# Nanobody design against a Verrucomicrobiales endonuclease

The target is an endonuclease from Verrucomicrobiales, possibly a single domain of it.

Target sequence: MLTPTDIAEYGERHVEKWLIEHGYRCYHHKQLHGSKDLEARSDENNLLIHVSASLEPRHAPDLTQTDHDSVCARAMMLGFDPWMAQVQVDRHGDLFGEIEWKKLK

Starting nanobody, numbered sequentially along the chain: QVQLVESGGGLVQAGGSLRLSCTASGRTFGILAVAWFRQAPGKEREFLATVQLGTTYTYYMDSVKGRFTISRDKGKNTVYLQMDSLKPEDTAVYYCTALDIGEYYIMYWGQGTQVTVSS

Structure prediction before any mutation:
Amino acid sequence: MLTPTDIAEYGERHVEKWLIEHGYRCYHHKQLHGSKDLEARSDENNLLIHVSASLEPRHAPDLTQTDHDSVCARAMMLGFDPWMAQVQVDRHGDLFGEIEWKKLK
Amino acid sequence: QVQLVESGGGLVQAGGSLRLSCTASGRTFGILAVAWFRQAPGKEREFLATVQLGTTYTYYMDSVKGRFTISRDKGKNTVYLQMDSLKPEDTAVYYCTALDIGEYYIMYWGQGTQVTVSS
């Protein structure tokens, strides 16, 4: 049985794999109080990505206003583009459907 | 731990200038960048400008670009916000923040300094 921590870790691994396959180098940003952000760098652009994950069929949660503002502020200070990746996993931690990408403002 | 202290706020007439300072103390070796935010009564906190301490990167929001200048003094662990051509709508509490990219990617905040621009 997957714990909430397991679900988050699988979701992050899927997002990281997607980014690597699309030409990014990835670095993890640890956060107090929950979700980890990913830093993704390429020759074209640099991204700061908040990963939101859930066990299917539940939709991955949207960011709270506080988390949204935090990601956006850190992205501005880094000179990166802020994104959210929403991910569903199955009971085995495998990707369910496709990663949903949302650019944050 | 990192402590940030803002200073330089006050009352100024429209069209005037102020220079805010943000001095960092404590374990400052991991700080990548410093930014200024402001919050007017009844409004959300607004990002204004940032400077990275190890690069030439700076960034300004359009609302303050050309009027506000962020700069730093390496020797004093101090970051400045020079605010020129001030308008009543610039009235707010101004906060500095520091981004520590160490193990936990923590943002530190000062307590704020009041800026009041009279018409």

All structures and binding outcomes here are computed predictions rather than measurements.

## 1. A35->I/T97->S/Y105->N

Carrying A35->I/T97->S/Y105->N, the binder is probably much weaker than the parent, here the starting design. In the parent, A35 in CDR1 rests against target M77, T97 in CDR3 grazes it, and Y105 in CDR3 covers target H29 and L78. The mutant cannot be placed reliably, and no single mutation can be blamed.

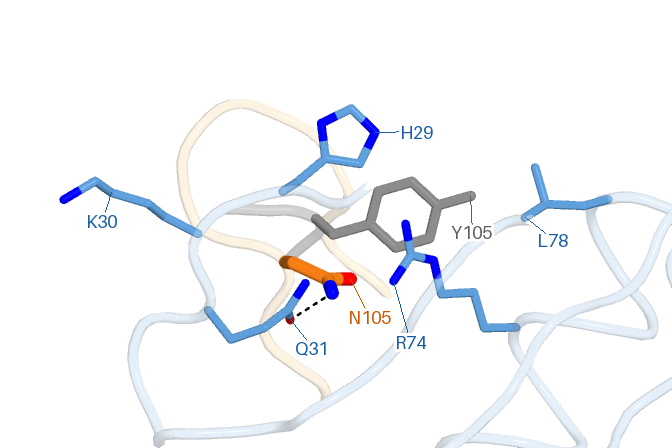
Y105->N near target H29, K30 and L78, with the old side chain gray, the new one orange and target residues blue. Each close-up shows one of several predicted models, with close polar atoms joined by dashes; a bond that most other predictions lack is treated as absent in the text.

## 2. A35->Y

A35->Y, when placed in the parent, shifts predicted binding very unfavorably. No dependable binding mode emerges. Alanine's methyl group already reaches target M77, so a tyrosine ring probably has no room.

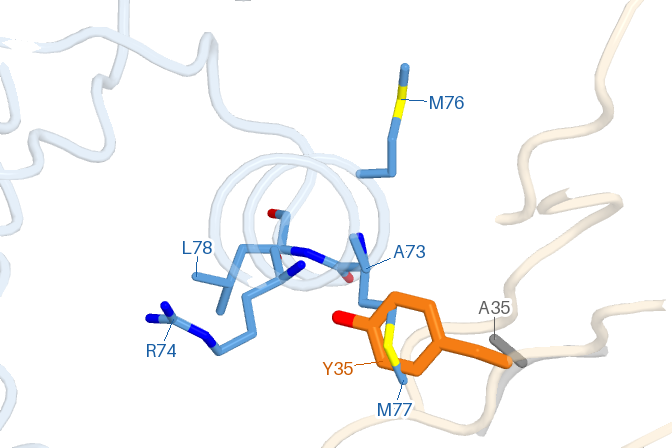
A35->Y laid onto the parent's pose, near target A73, M76 and M77.

## 3. Y105->N

The Y105->N mutant's predicted affinity is roughly maintained, and the parent stays. Asparagine gives up target L78 but stays against target H29 and hydrogen-bonds to it, which may offset the loss. This points to A35->I, T97->S or the combination as the trouble in mutant 1.

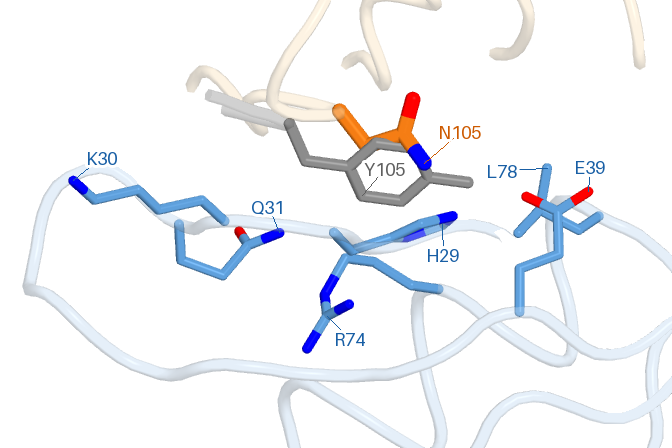
Y105->N near target H29, K30 and L78.

## 4. A35->M/Y104->W/Y105->Q

The A35->M/Y104->W/Y105->Q form is expected to grip the target far less tightly. The mutations alter the parent's contacts with target M77, K30 and the H29/L78 pair, respectively, and the resulting pose is uncertain. Crowding at binder position 35 is again plausible, though not isolated.

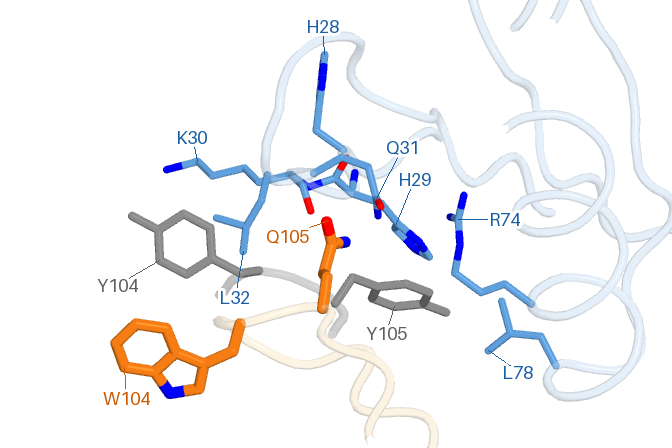
Y104->W/Y105->Q laid onto the parent's pose, near target H29, K30 and L78.

## 5. T97->R/M107->R

With T97->R/M107->R, the binder is probably far weaker than the parent. These CDR3 positions lie by target M77 and R74, respectively, and the mutant finds no reliable pose. Long, positive side chains may be poorly suited to a methionine surface flanked by arginine.

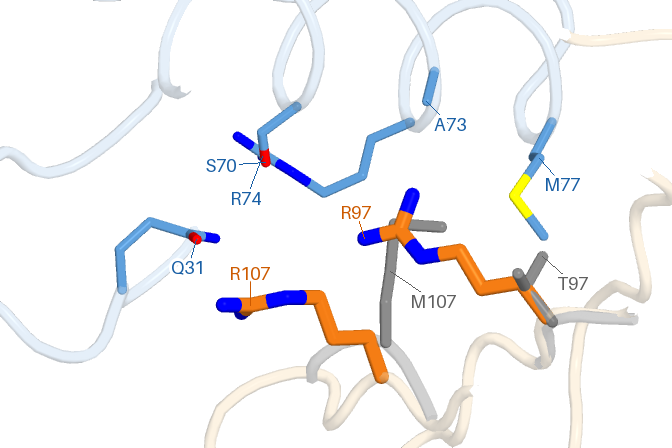
T97->R/M107->R laid onto the parent's pose, near target R74 and M77.

## 6. A35->Y/E103->V/M107->D

Introducing A35->Y/E103->V/M107->D shifts modelled binding sharply for the worse. In the parent, E103 in CDR3 brushes target K30 and M107 lies against target R74. Aspartate could in principle pair with that arginine, but the mutant has no trustworthy pose. A35->Y is damaging enough alone to account for this.

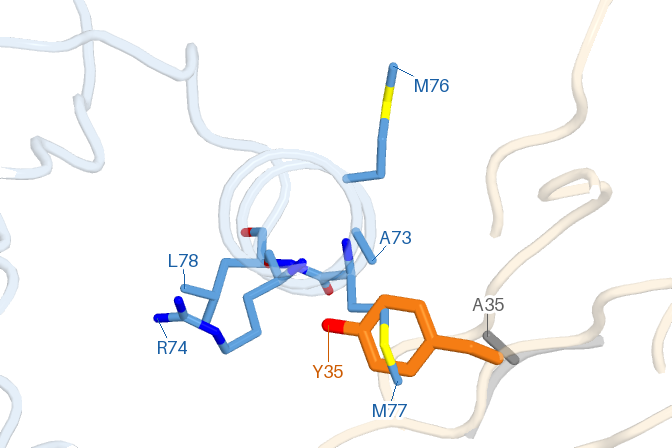
A35->Y laid onto the parent's pose, near target A73, M76 and M77.

## 7. V34->L/T50->I/Y105->E

Predicted affinity falls steeply for V34->L/T50->I/Y105->E. In the parent, V34 in CDR1 skims target M77 and T50 in CDR2 presses against it. Enlarging both may crowd the methionine, while glutamate puts a charge where Y105 meets target H29 and L78. With no settled pose, the cause remains open.

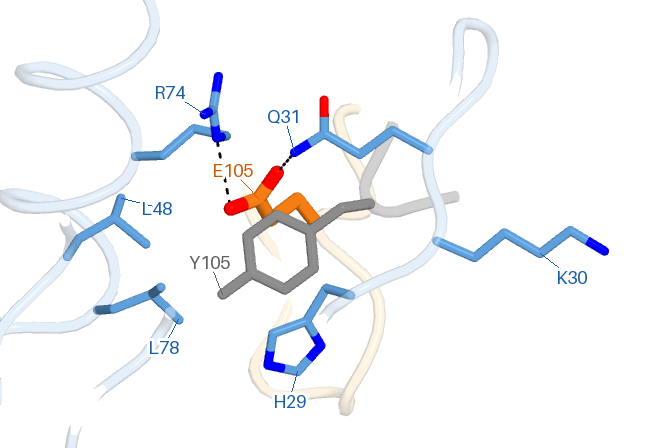
Y105->E near target H29, K30 and L78.

## 8. L32->F/E103->I

The L32->F/E103->I form is predicted to grip the target more tightly and becomes the parent. Binder L32 in CDR1 only grazes target L78, whereas phenylalanine settles against it. I103, like the glutamate, hardly meets target K30. Elsewhere, binder Y105 gains a backbone-to-backbone hydrogen bond with K30, and binder L99 in CDR3 loses target R74. Better nonpolar cover of L78 is a likely contributor, but the two mutations are not separated.

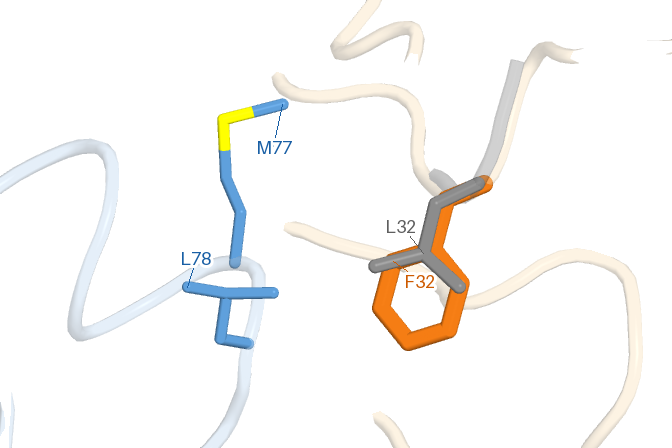
Binder L32->F near target M77 and L78.

## 9. Q52->K/Y105->A

Carrying Q52->K/Y105->A, the binder is probably much weaker than the parent. Q52 in CDR2 hydrogen-bonds to the backbone of target M77 and L78, and lysine may not reproduce that geometry. Alanine removes the Y105 side chain, which covers target H29 and L78 and, in this parent, hydrogen-bonds to target E39. The mutant's placement is unreliable, and either change could be responsible.

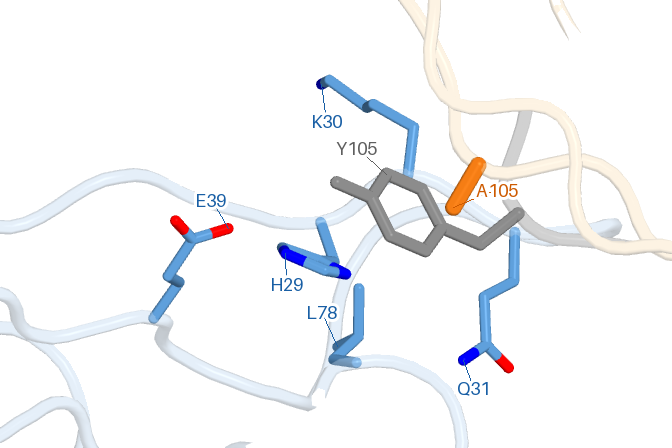
Y105->A near target H29, E39 and L78.

## 10. T56->G/I103->E/M107->F

T56->G/I103->E/M107->F, placed in the parent, shifts predicted binding unfavorably. Position 56 in CDR2 has no lasting target contact either way, and position 103 still only brushes target K30. F107 keeps target R74 and adds M77, but binder Y57 in CDR2 loses its hydrogen bond to the target M76 backbone. The extra nonpolar contact evidently does not outweigh the combination's costs.

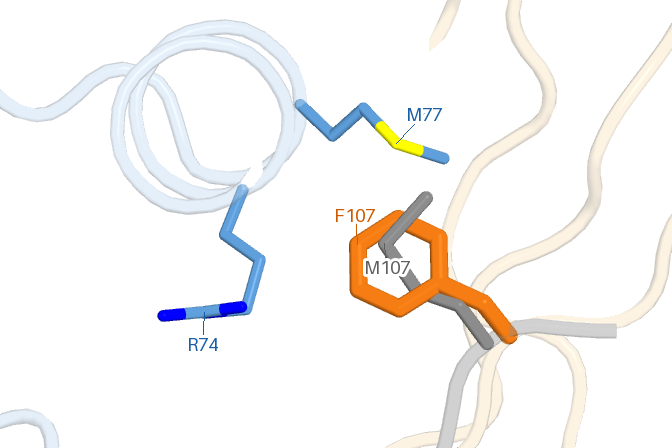
M107->F near target R74 and M77.

## 11. M107->V

The M107->V mutant's computed affinity increases, making it the new parent. Valine keeps the contact with target R74. Binder T97 now lies against target M77, and framework R45 meets target D69 in a salt bridge, while framework E44 no longer sits close to that like charge. Two hydrogen bonds to the target backbone are lost, Q52 to L78 and Y57 to M76. The compact side chain may let the binder settle into a better charge pairing along the target helix.

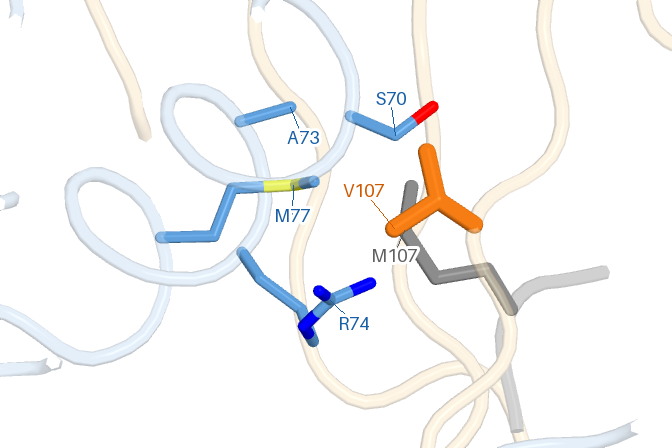
M107->V near target S70, A73, R74 and M77.

## 12. F29->S/G30->N/I101->T

The F29->S/G30->N/I101->T form is expected to hold the target more tightly and is carried forward as the parent. Binder positions 29 and 30 in CDR1 have no persistent target contact before or after, and position 101 in CDR3 loses its faint touch on target L78. The contacts do not explain the gain.

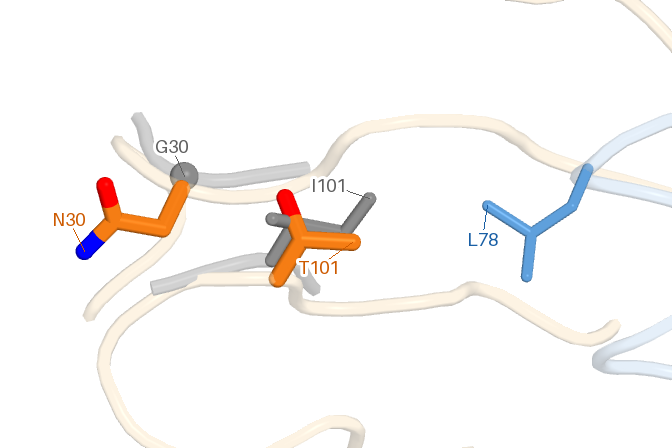
G30->N/I101->T shown with target L78.

## 13. A33->I

Bearing A33->I, the binder is probably far weaker than the parent. A33 in CDR1 sits against target M77, and isoleucine reaches L78 as well. However, binder F32 loses L78, and binder R45 loses both its contact and its salt bridge with target D69. The added bulk seems to wedge the partners out of their fit.

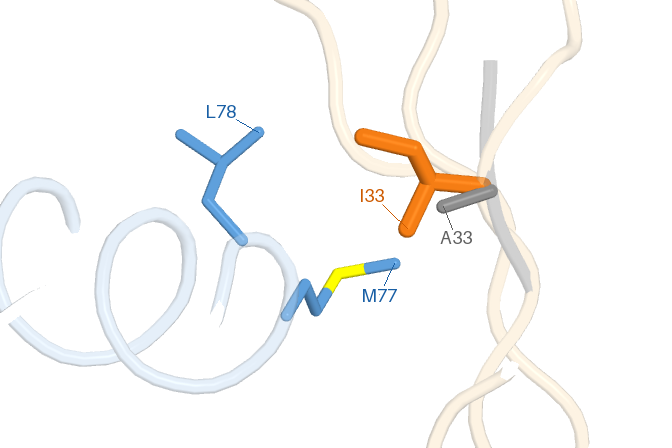
A33->I near target M77 and L78, with the parent laid onto the mutant's pose.

## 14. Y105->S/V107->Y

Y105->S/V107->Y moves modelled binding strongly in the unfavorable direction. S105 only skims target H29 and E39, losing the L78 contact and the backbone bond to K30. Y107 meets target R74 and M77, as valine does in this parent. The pose shifts: framework F47 gains target A73, but R45 leaves target D69 and L99 loses the R74 contact it has regained in the parent. Bulk at 107 and lost cover at 105 may both contribute.

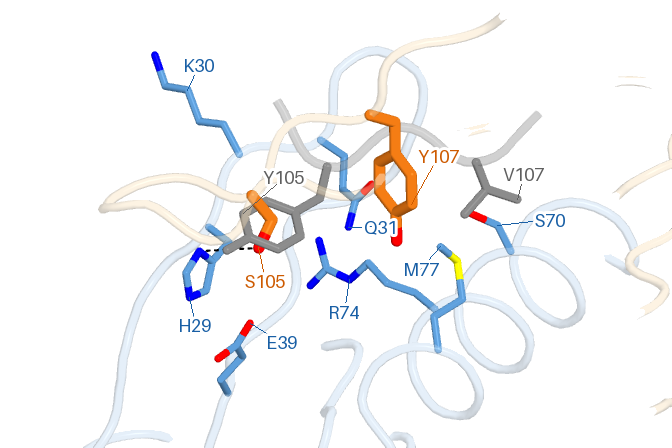
Y105->S/V107->Y near target H29, E39, R74 and M77.

## 15. V34->I/T50->Y/I106->Y

The V34->I/T50->Y/I106->Y mutant's predicted affinity drops greatly. Position 34 still grazes target M77, Y50 extends from M77 to M76, and position 106 in CDR3 loses its slight touch on target L32. Binder Y57 comes away from target G79, and T97 from M77. As in mutant 7, enlargement around M77 is a suspect, though not isolated.

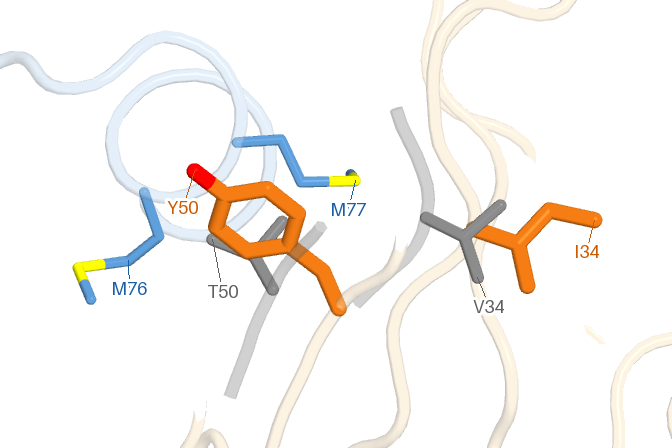
V34->I/T50->Y near target M76 and M77.

## 16. Y57->E/Y104->D

The Y57->E/Y104->D form is predicted to grip far less tightly. E57 loses the tyrosine's contact with target G79. Y104 lies across target K30, Q31 and L32, whereas D104 only brushes these and H33, with no salt bridge to the lysine. Binder T50 also loses target M77, and Y105 its backbone bond to K30. Broad rings seem to suit these surfaces better than carboxylates.

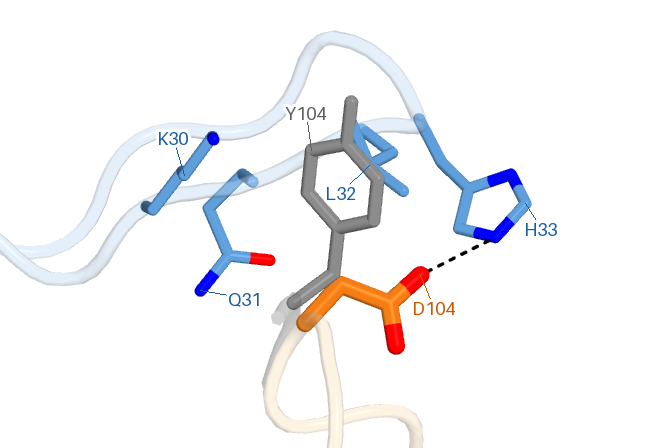
Y104->D near target K30, Q31, L32 and H33.

## 17. L99->N/I103->S/Y105->T

With L99->N/I103->S/Y105->T, the binder is probably much weaker than the parent. L99 spans target R74, M77 and L78, I103 grazes target K30, and Y105 covers target H29 and L78. The more polar mutant yields no credible pose. Stripping nonpolar cover from M77 and L78 is a plausible cause, but the mutations' shares are unknown.

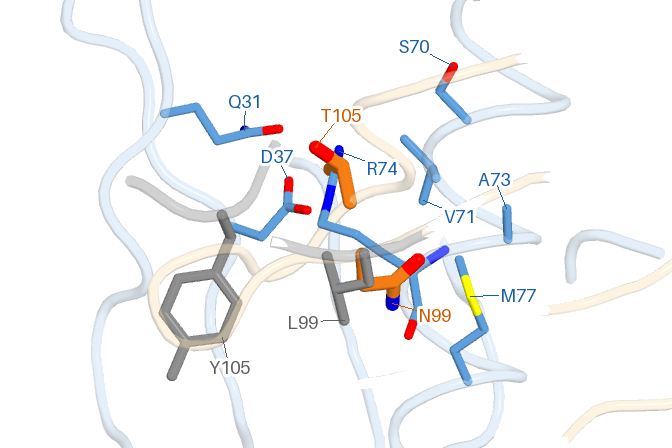
L99->N/Y105->T laid onto the parent's pose, near target R74 and M77.

## What the predictions favor

The best design overall is mutant 12, carrying F29->S/G30->N/L32->F/I101->T/E103->I/M107->V. It is predicted to bind far better than the starting design, with moderate confidence in its interface.

Final sequence: QVQLVESGGGLVQAGGSLRLSCTASGRTSNIFAVAWFRQAPGKEREFLATVQLGTTYTYYMDSVKGRFTISRDKGKNTVYLQMDSLKPEDTAVYYCTALDTGIYYIVYWGQGTQVTVSS

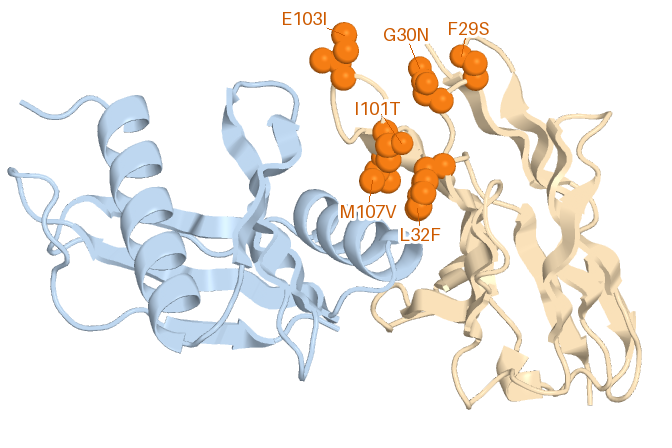
The final complex, with the target pale blue, the binder pale orange and side chains that differ from the start as orange spheres.

The interface centers on target M77, surrounded by binder A33, A35, T50, T97, L99 and V107. The predictions favor small side chains at 33 and 35 and compact valine at 107, each supported by a single mutation. Keeping T50 and T97 small and L99 nonpolar also looks prudent, though that evidence comes from combinations.

Around this center, the favored design uses aromatic side chains: binder F32 on target L78, F37 on A73, F47 and Y59 on M76, Y57 on G79, and Y104 across K30 to L32. Binder Y105 covers target H29 and L78, although asparagine is tolerated there in the starting design.

Polar contacts complete the fit. Binder R45 pairs with target D69, Q52 hydrogen-bonds to the M77 backbone, the Y105 backbone to that of K30, and framework W109 to S70 while also resting on D69 and A73.

The predictions argue against extra bulk around target M77, even when it adds contacts, and against trading both Y57 and Y104 for acidic residues. They favor a snug, largely nonpolar fit around M77 and L78 that leaves the salt bridge to D69 intact.